# A nanobody against a clostridial C_GCAxxG_C_C family protein

Target sequence: MEDYQLRILSLKNKGYCCSQIMVQLALDLLEKDNEELVNSMKGLCNGLQSGELCGCLSAGAVALTMLLPEDDVRATMELVDWFHNTYGTVNCSELLEGKVKAEVCPAILCRTYEKIREIYDELAD

Starting nanobody (VHH): QVQLQESGGGLVQAGGSLRLSCAASGSIFKMNRTGWYRQAPGKLRELVAAIKRFGSLEYADSVKGRFTISRDNAKNTVYLQMNSLKAEDTAVYYCNARRRSVDGKTDYWGQGTQVTVSS

The two are predicted to dock like this:
Amino acid sequence: MEDYQLRILSLKNKGYCCSQIMVQLALDLLEKDNEELVNSMKGLCNGLQSGELCGCLSAGAVALTMLLPEDDVRATMELVDWFHNTYGTVNCSELLEGKVKAEVCPAILCRTYEKIREIYDELAD
Amino acid sequence: QVQLQESGGGLVQAGGSLRLSCAASGSIFKMNRTGWYRQAPGKLRELVAAIKRFGSLEYADSVKGRFTISRDNAKNTVYLQMNSLKAEDTAVYYCNARRRSVDGKTDYWGQGTQVTVSS
């Protein structure tokens, strides 16, 4: 199991949602603490608490801005394009249609974080 | 501060192989880019191979298919496996690690190790 997968599991066990986990992973990479920021990502949980825009994607955009502040627009566009091409939709309710949330959301979180790492390697130099 | 120490250089016949090692005094898995440059007499230092923070690889066109970079994070070591060596590969090989922060970039360099390929 990858180190970040263990970290994700630990954060889920503490009750964090996907958007909070995504931003905490970015803070970990930056070696920073910001409890207020992580708590604020709760607004993005469960598709804006309404099954709308996926919290993995929306918080992923926040993470990219934190990691790549000089390339944030390009990085965000690349993430959104990849997400839409991969899943066909950006909406939480459509991603979950006919499926088990407990299996779908963790998989999307991991895949989205892996894509963020790829974008970081592409643009950070 | 991270210190880099290369080893594994030496004299080898054309068509032969060498494996370079770069031991770091600190964590290399946090580095944005870790890799190998080389400089032959009278030439500019050039990138040979690099591995990025999350595993993306870069190779100079002249070494693609012959050289392989790898990283052992637990040992804080980066390796360069050099196969099918040519006279043109003769150079001093330098380990490099680059850390990017919000305040800028820091490059760390090793002292270099000589690789000589004889015909």
């Amino acid at each position: 199991m990858e180190d970040y997968q263990l970290r994700i599991l630990s954060l889920k066990n503490k009750g964090y949602c996907c958007s909070q986990i995504m931003v905490q992973l970015a803070l970990d990479l930056l070696e920073k603490d910001n409890e207020e920021l992580v708590n604020s990502m709760k607004g993005l949980c469960n598709g804006l608490q309404s099954g709308e825009l996926c919290g993995c994607l929306s918080a992923g955009a926040v993470a990219l801005t934190m990691l790549l502040p000089e390339d944030d627009v390009r990085a965000t566009m690349e993430l959104v394009d990849w997400f839409h091409n991969t899943y066909g939709t950006v909406n939480c309710s459509e991603l979950l249609e006919g499926k088990v949330k407990a299996e779908v959301c963790p998989a999307i979180l991991c895949r989205t974080y892996e894509k963020i790492r790829e974008i970081y390697d592409e643009l950070a130099d | 501060q991270v210190q880099l120490q290369e080893s594994g250089g030496g004299l080898v016949q054309a068509g032969g192989s060498l494996r370079l090692s770069c031991a770091a005094s600190g964590s290399i898995f946090k580095m944005n880019r870790t890799g190998w440059y080389r400089q032959a007499p009278g030439k500019l230092r050039e990138l040979v191979a690099a591995i990025k923070r999350f595993g993306s690889l870069e190779y100079a066109d002249s070494v693609k298919g012959r050289f392989t970079i790898s990283r052992d994070n637990a040992k804080n070591t980066v390796y360069l496996q050099m196969n099918s060596l040519k006279a043109e590969d003769t150079a001093v090989y330098y380990c490099n690690a680059r850390r990017r922060s919000v305040d800028g970039k820091t490059d760390y360099w090793g002292q270099g190790t000589q690789v000589t390929v004889s015909s």

The target was a C_GCAxxG_C_C family protein from Clostridia, or possibly one domain of it. Its site comprised helical residues L29, L30, L67, R117, Y120, D121 and E122, and loop residues E31, L68, P69, E70, A124 and D125, mixing acidic groups with nonpolar surfaces.

All structures and binding effects described here came from computation, not experiment. At each step, a script made one or more swaps in the parent sequence, meaning the best nanobody so far. Numbering runs sequentially along each chain, not by an antibody scheme.

## 1. F54I/K105I

In the binder's CDR2, F54 lay against target L29, R117, Y120 and D121, with its backbone hydrogen-bonded to D121. K105 in CDR3 only grazed target D125. With isoleucine at both positions, the design ranked far lower and could not be placed reliably on the target. Loss of the aromatic ring seemed the likelier cause, although the swaps were not separated. The starting sequence remained the parent.

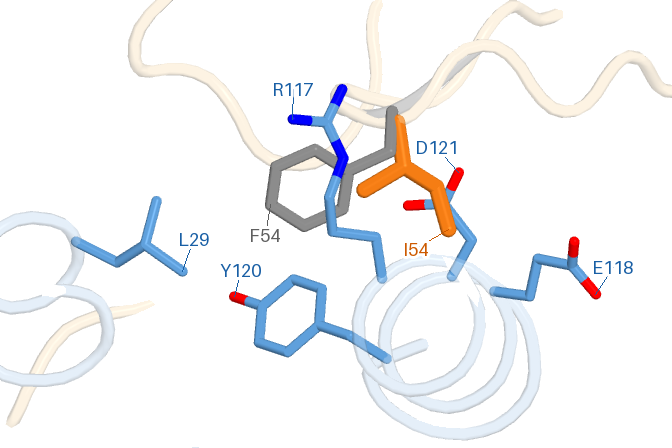
F54I is laid onto the earlier design's pose, with the old side chain gray, the new one orange, and target L29, R117, E118, Y120 and D121 blue. Each close-up shows one of several predicted models, with close polar atoms joined by dashes; only those that persist from model to model count as bonds in the text.

## 2. F54Y

This swap added only a hydroxyl to the ring that met target L29, R117, Y120 and D121. Computed binding went down sharply, and the swap was dropped. No dependable complex emerged. The site may have been unable to satisfy a polar group at the ring's tip, which is costly to remove from water.

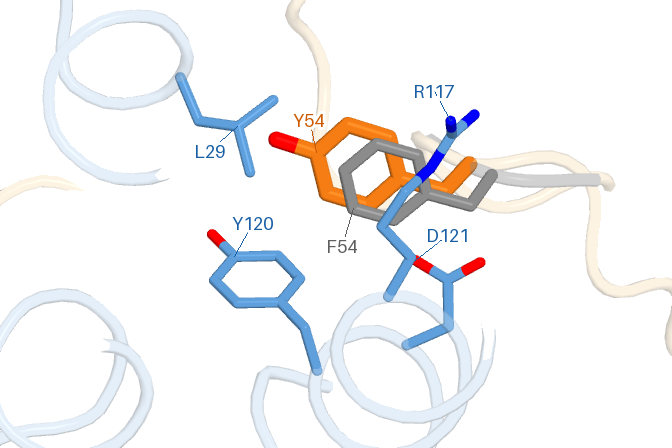
F54Y is shown among target L29, R117, Y120 and D121.

## 3. S56R

S56 in CDR2 touched target D121 and hydrogen-bonded to it through both backbone and side chain. Arginine was predicted to boost binding, and S56R entered the parent sequence.

R56 gave up the side-chain bond but kept the backbone bond, and lay along target D121 and E122. A hydrogen bond to the backbone of target A124 was gained by binder K52 and lost by binder R100. A long, positive side chain plausibly suited this acidic stretch, though it formed no salt bridge.

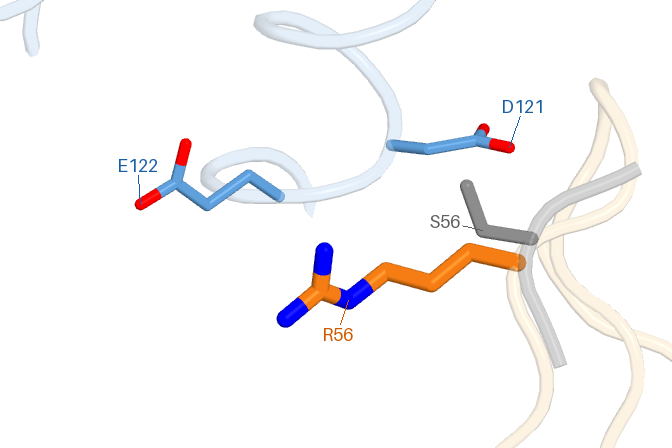
S56R is shown beside target D121 and E122.

## 4. R53W/R56N

Both CDR2 arginines bonded to target D121 through their backbones, and R56 also rested against D121 and E122. The double swap ranked far lower and was discarded. Its placement was uncertain, but removing positive charge near an acidic surface, or adding a bulky indole, could have been responsible.

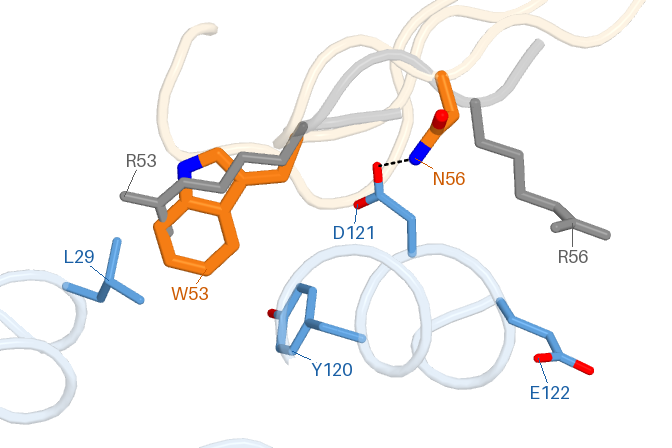
R53W/R56N is shown with target L29, Y120, D121 and E122.

## 5. F54Y/R56G

Binder F54 sat among target L29, R117, Y120 and D121, while binder R56 covered D121 and E122. The swaps were predicted to diminish binding greatly, and the parent stood. No reliable arrangement was found. F54Y had been damaging alone, so any further cost of a flexible glycine could not be judged.

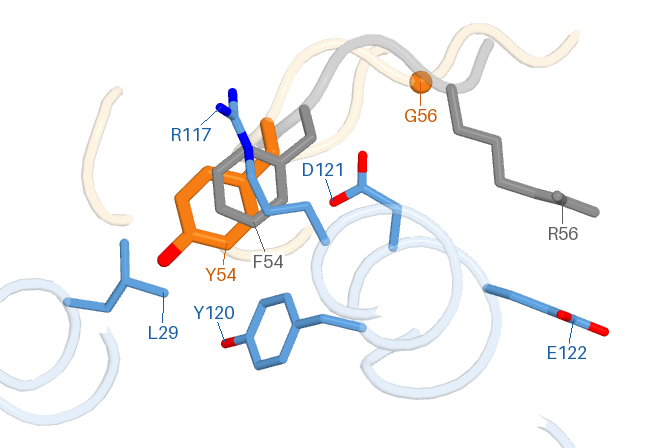
F54Y/R56G is shown with target L29, R117, Y120, D121 and E122.

## 6. F29S/S101T

Neither F29 in the binder's CDR1 nor S101 in CDR3 made a lasting contact with the target. The variant ranked higher, and both swaps were carried forward. The new residues made no steady contact either, so the contacts did not explain the gain. An indirect effect on loop shape was possible.

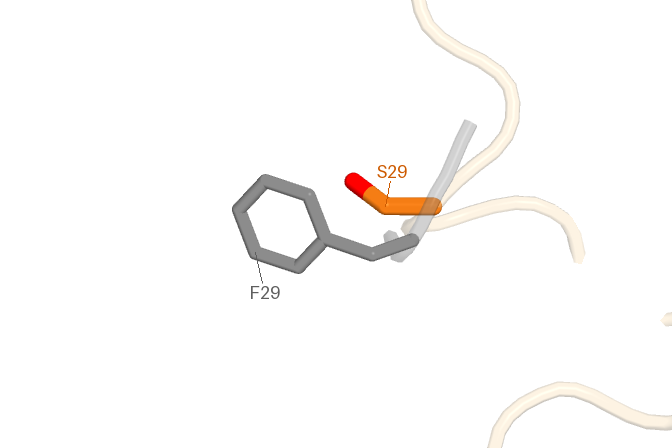
F29S is shown with no target residue near enough to be drawn.

## 7. N32S/E58K

N32 in CDR1 touched and hydrogen-bonded to target Y120, whereas E58 in CDR2 had no consistent partner. Computed binding was about unchanged, and the parent was retained.

S32 still touched Y120 without the hydrogen bond, and K58 found no partner. Elsewhere, binder R100 met target A124, binder V102 met target L30, and binder K105 formed a salt bridge with target E70, while binder R98 lost its bridge to target D125. These gains and losses may have cancelled.

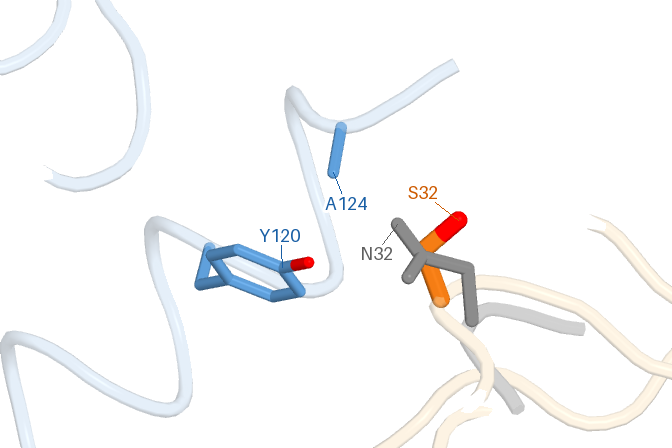
N32S is shown near target Y120 and A124.

## 8. N32S/F54A

Binder N32 bonded to target Y120, and binder F54 contacted that tyrosine along with L29, R117 and D121. This pair ranked far lower, gave no credible complex and was set aside. Since N32S had been tolerated in step 7, suspicion fell on alanine, whose methyl group could replace little of the ring's surface.

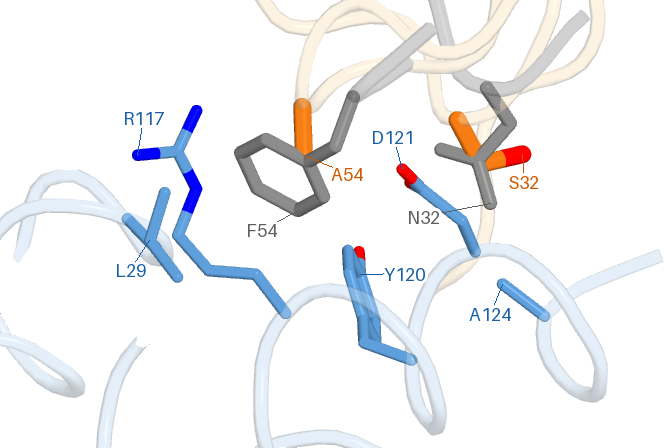
N32S/F54A is shown with target L29, R117, Y120, D121 and A124.

## 9. K30R/N32Y/R56Y

In the parent, K30 formed a salt bridge with target E31, N32 bonded to target Y120, and R56 lay against target D121. Computed binding went down, and none of the swaps was kept.

R30 preserved the bridge, and Y56 preserved the D121 contacts. Y32 spread across target Y120, A124 and D125 but lost the hydrogen bond. The bond to the target's A124 backbone passed from binder K52 to R100, and binder R99 lost its bridge to E31. Broader aromatic contact may not have repaid the lost polar interactions and the charge removed at position 56.

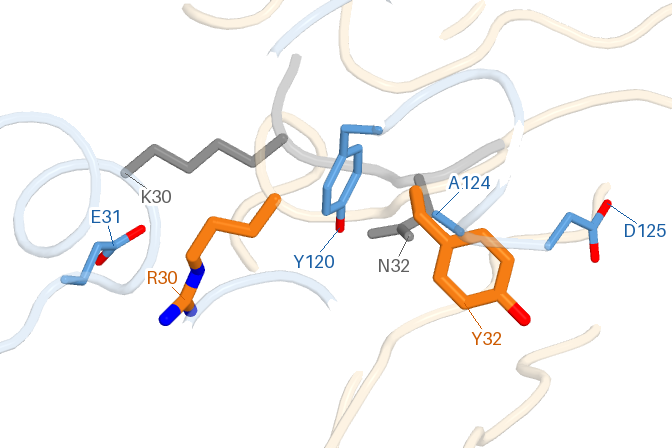
K30R/N32Y is shown with target E31, Y120, A124 and D125.

## 10. F54S/R100D

Binder F54 occupied the patch around target L29 and Y120. In CDR3, R100 paired with target E70 and bonded to the backbone of D125. The swaps were predicted to diminish binding severely and were rejected. The complex was too uncertain to read, but losing the ring and bringing a negative charge toward E70 were both plausible penalties.

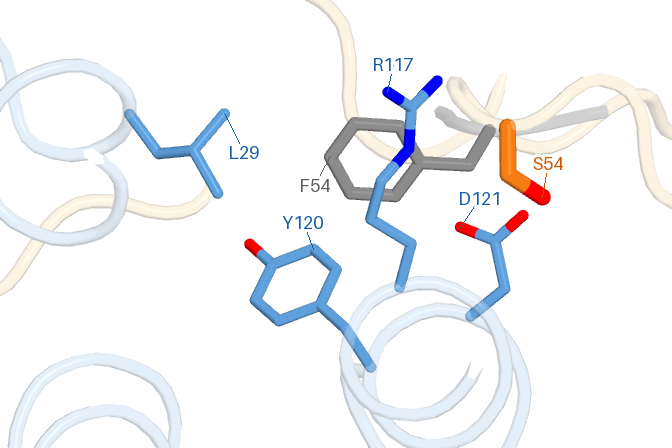
F54S is laid onto the earlier design's pose beside target L29, R117, Y120 and D121.

## 11. R53S/R56S/K105G

Binder R53 bonded to the backbone of target L29 and leaned on Y120, and the backbones of R53 and R56 both engaged target D121. Binder K105 touched target D125 and bonded to its backbone. The variant ranked far lower, leaving the parent unchanged. It had no well-defined position on the target, perhaps because the small replacements lacked both reach and positive charge.

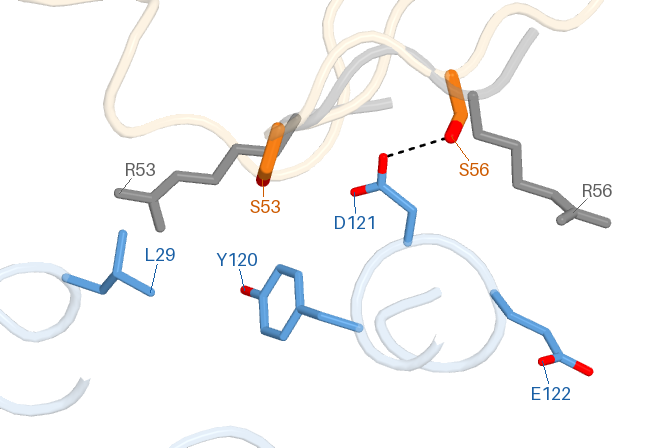
R53S/R56S is shown with target L29, Y120, D121 and E122.

## 12. F54Y/R100Y

Binder F54 contacted target L29, R117, Y120 and D121, and binder R100 engaged E70 and the D125 backbone. With tyrosine at both positions, computed binding went down steeply, and the parent stayed.

Y54 kept the contacts of phenylalanine, while Y100 kept the bond to D125 but lost the E70 salt bridge. Tyrosine could therefore fit at position 54, suggesting a subtler cost than simple exclusion, such as burial of its hydroxyl. The missing bridge may have added to the loss.

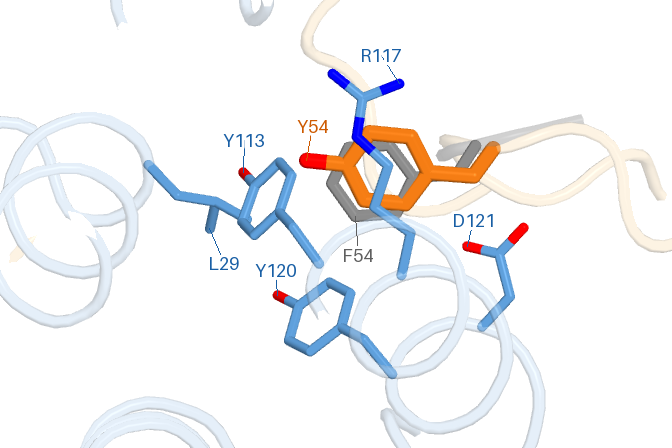
F54Y is shown among target L29, Y113, R117, Y120 and D121.

## 13. F54E/R56Y

Binder F54 and R56 both touched target D121, with F54 also meeting L29, R117 and Y120. The design ranked far lower and was not adopted. No trustworthy structure resulted. Glutamate would have put a negative charge on a partly nonpolar patch beside D121, just as the neighbouring positive charge was removed.

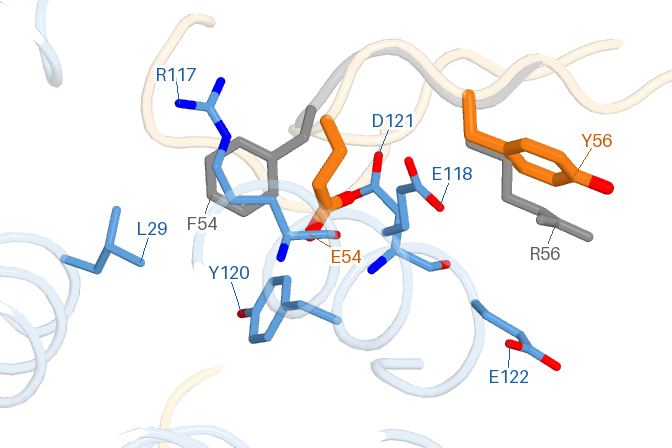
F54E/R56Y is laid onto the earlier design's pose with target L29, R117, E118, Y120, D121 and E122.

## 14. R53A/G55R/R99S

Binder R53 reached target L29 and Y120, the backbones of R53 and G55 bonded to target D121, and R99 in CDR3 paired with target E31. These swaps were predicted to diminish binding greatly, and the parent was kept. The variant's placement was unresolved. Shortening R53 may have removed useful contacts, and replacing glycine may have strained the CDR2 turn.

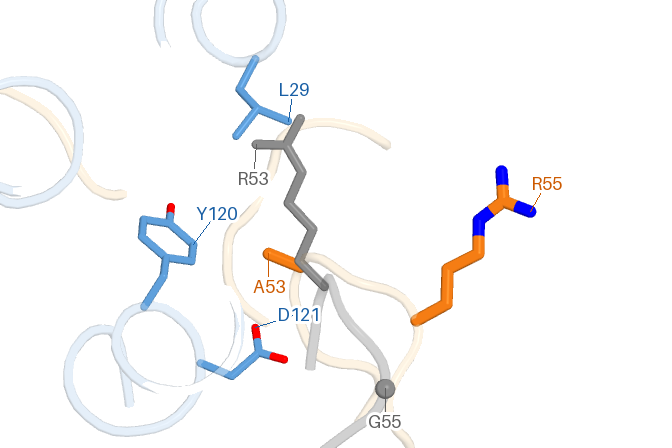
R53A/G55R is shown with target L29, Y120 and D121.

## 15. N32S/R98H/R99D

Binder N32 bonded to target Y120. In CDR3, R98 lay against target D125 with a salt bridge and a bond to its backbone, and R99 paired with target E31. Computed binding went up, and all three swaps joined the parent sequence.

S32 stayed against Y120 and hydrogen-bonded to D125. H98 also touched and bonded to D125, while D99 had no regular partner. Binder R100 gained a bond to the backbone of target L67 and contact with A124 and D125. The smaller residues may have let these groups settle together around D125. N32S had brought no gain alongside E58K, so the benefit could not be assigned to it alone. The improvement came despite a loss of positive charge.

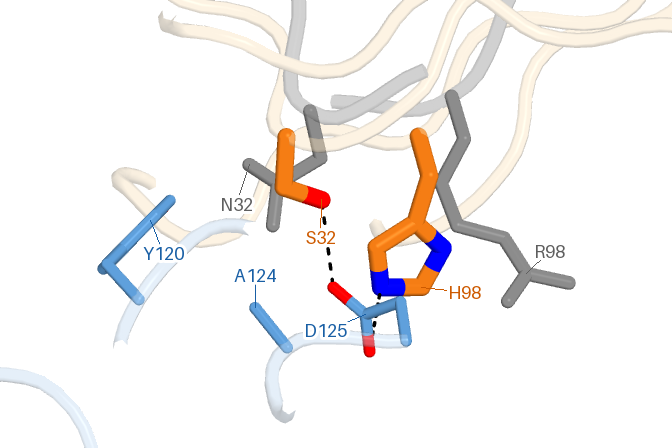
N32S/R98H is shown with target Y120, A124 and D125.

## 16. K30N/G55T/T101K

Binder K30 paired with target E31, the G55 backbone bonded to target D121, and T101 brushed target L29, L30 and E31. The variant ranked far lower and was dropped.

N30 and K101 only skimmed E31, so the salt bridge was not replaced. T55 kept the backbone bond, but binder S32 and H98 lost their bonds to target D125, and binder R56 left target E122. The missing bridge, or a shift caused by a branched residue in the turn, could have accounted for the decline.

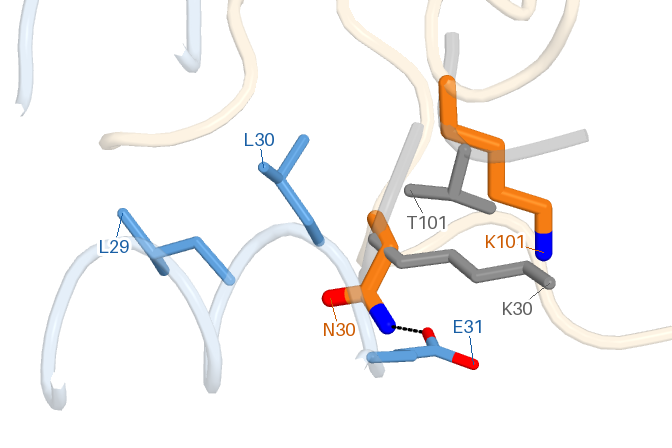
K30N/T101K is shown with target L29, L30 and E31.

## 17. R53G/R100E

Binder R53 rested on target L29 and Y120 and bonded to the L29 backbone. Binder R100 bridged to target E70 and D125, bonded to the L67 backbone and touched A124. Computed binding went down markedly, and the parent stood.

G53 retained only its backbone bond to target D121, and E100 had only a bond to the D125 backbone. Binder S32 and H98 again lost their D125 bonds, and R56 its E122 contact. Charge reversal between acidic residues was probably costly, though the loss of R53 could also have contributed.

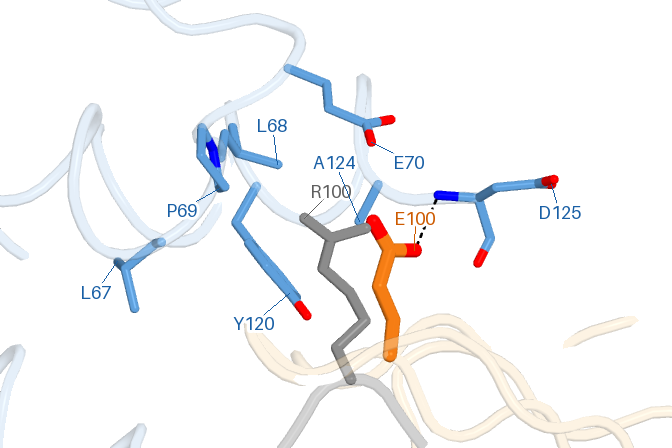
R100E is shown with target L67, L68, P69, E70, Y120, A124 and D125.

## 18. G55T/R100N

The backbone of binder G55 engaged target D121, while binder R100 spanned target L67, E70, A124 and D125. The pair ranked far lower and was not kept.

T55 held the backbone bond, but N100 merely grazed target L68, Y120, A124 and D125. Binder R33 gained a salt bridge to D125, whereas H98 lost its bond there and R56 lost contact with target E122. Asparagine probably lacked the length and charge to stand in for arginine, although G55T may have shared the blame.

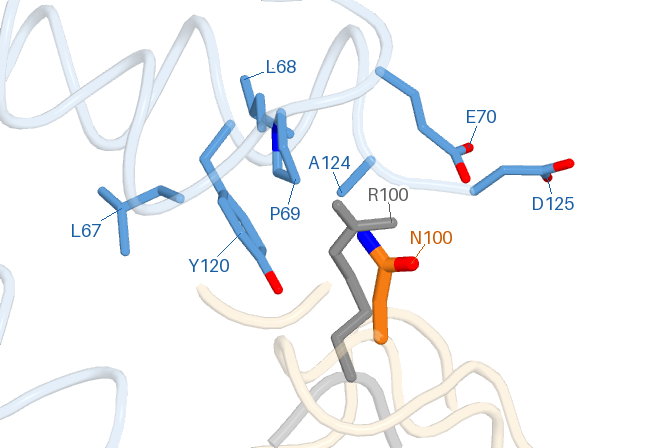
R100N is shown with target L67, L68, P69, E70, Y120, A124 and D125.

## The resulting design and what the target favored

The best design came from step 15 and carried F29S/N32S/S56R/R98H/R99D/S101T. It ranked far higher than the start, and its interface was predicted with confidence.

Final sequence: QVQLQESGGGLVQAGGSLRLSCAASGSISKMSRTGWYRQAPGKLRELVAAIKRFGRLEYADSVKGRFTISRDNAKNTVYLQMNSLKAEDTAVYYCNAHDRTVDGKTDYWGQGTQVTVSS

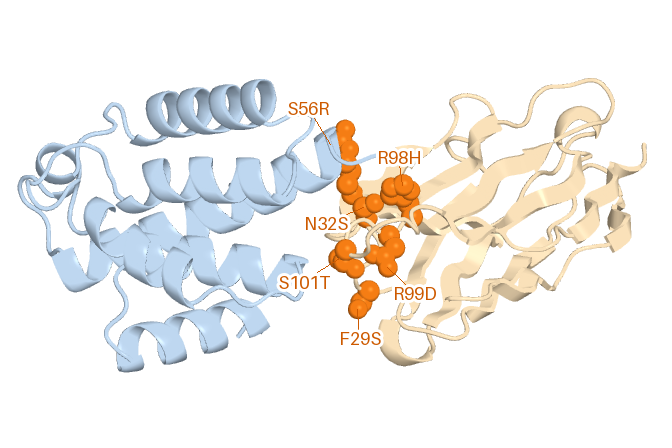
The whole final complex is shown with the target pale blue, the binder pale orange, and side chains that differ from the start as orange spheres.

The predictions favored a CDR2 whose backbone, from positions 53 to 56, hydrogen-bonded to target D121, with K52 bonding to the target backbone nearby. Position 54 called for phenylalanine against target L29, R117 and Y120, and even tyrosine ranked far lower. At position 56, arginine was preferred to serine. Every variant that replaced R53 or G55 also ranked far lower, though always in company with other swaps.

Around this core, the predictions favored long, positive side chains facing particular acids: binder R100 between target E70 and D125, and binder K30 at target E31. Compact hydrogen-bonding residues at binder positions 32 and 98 suited target D125. These preferences all rested on combined swaps.

The changes to avoid were replacing F54, crowding position 55, and exchanging R53 or R100 for short, acidic or aromatic residues. Since the best design gave up R98 and R99, predicted binding appeared to depend more on where positive charge sat than on how much the binder carried.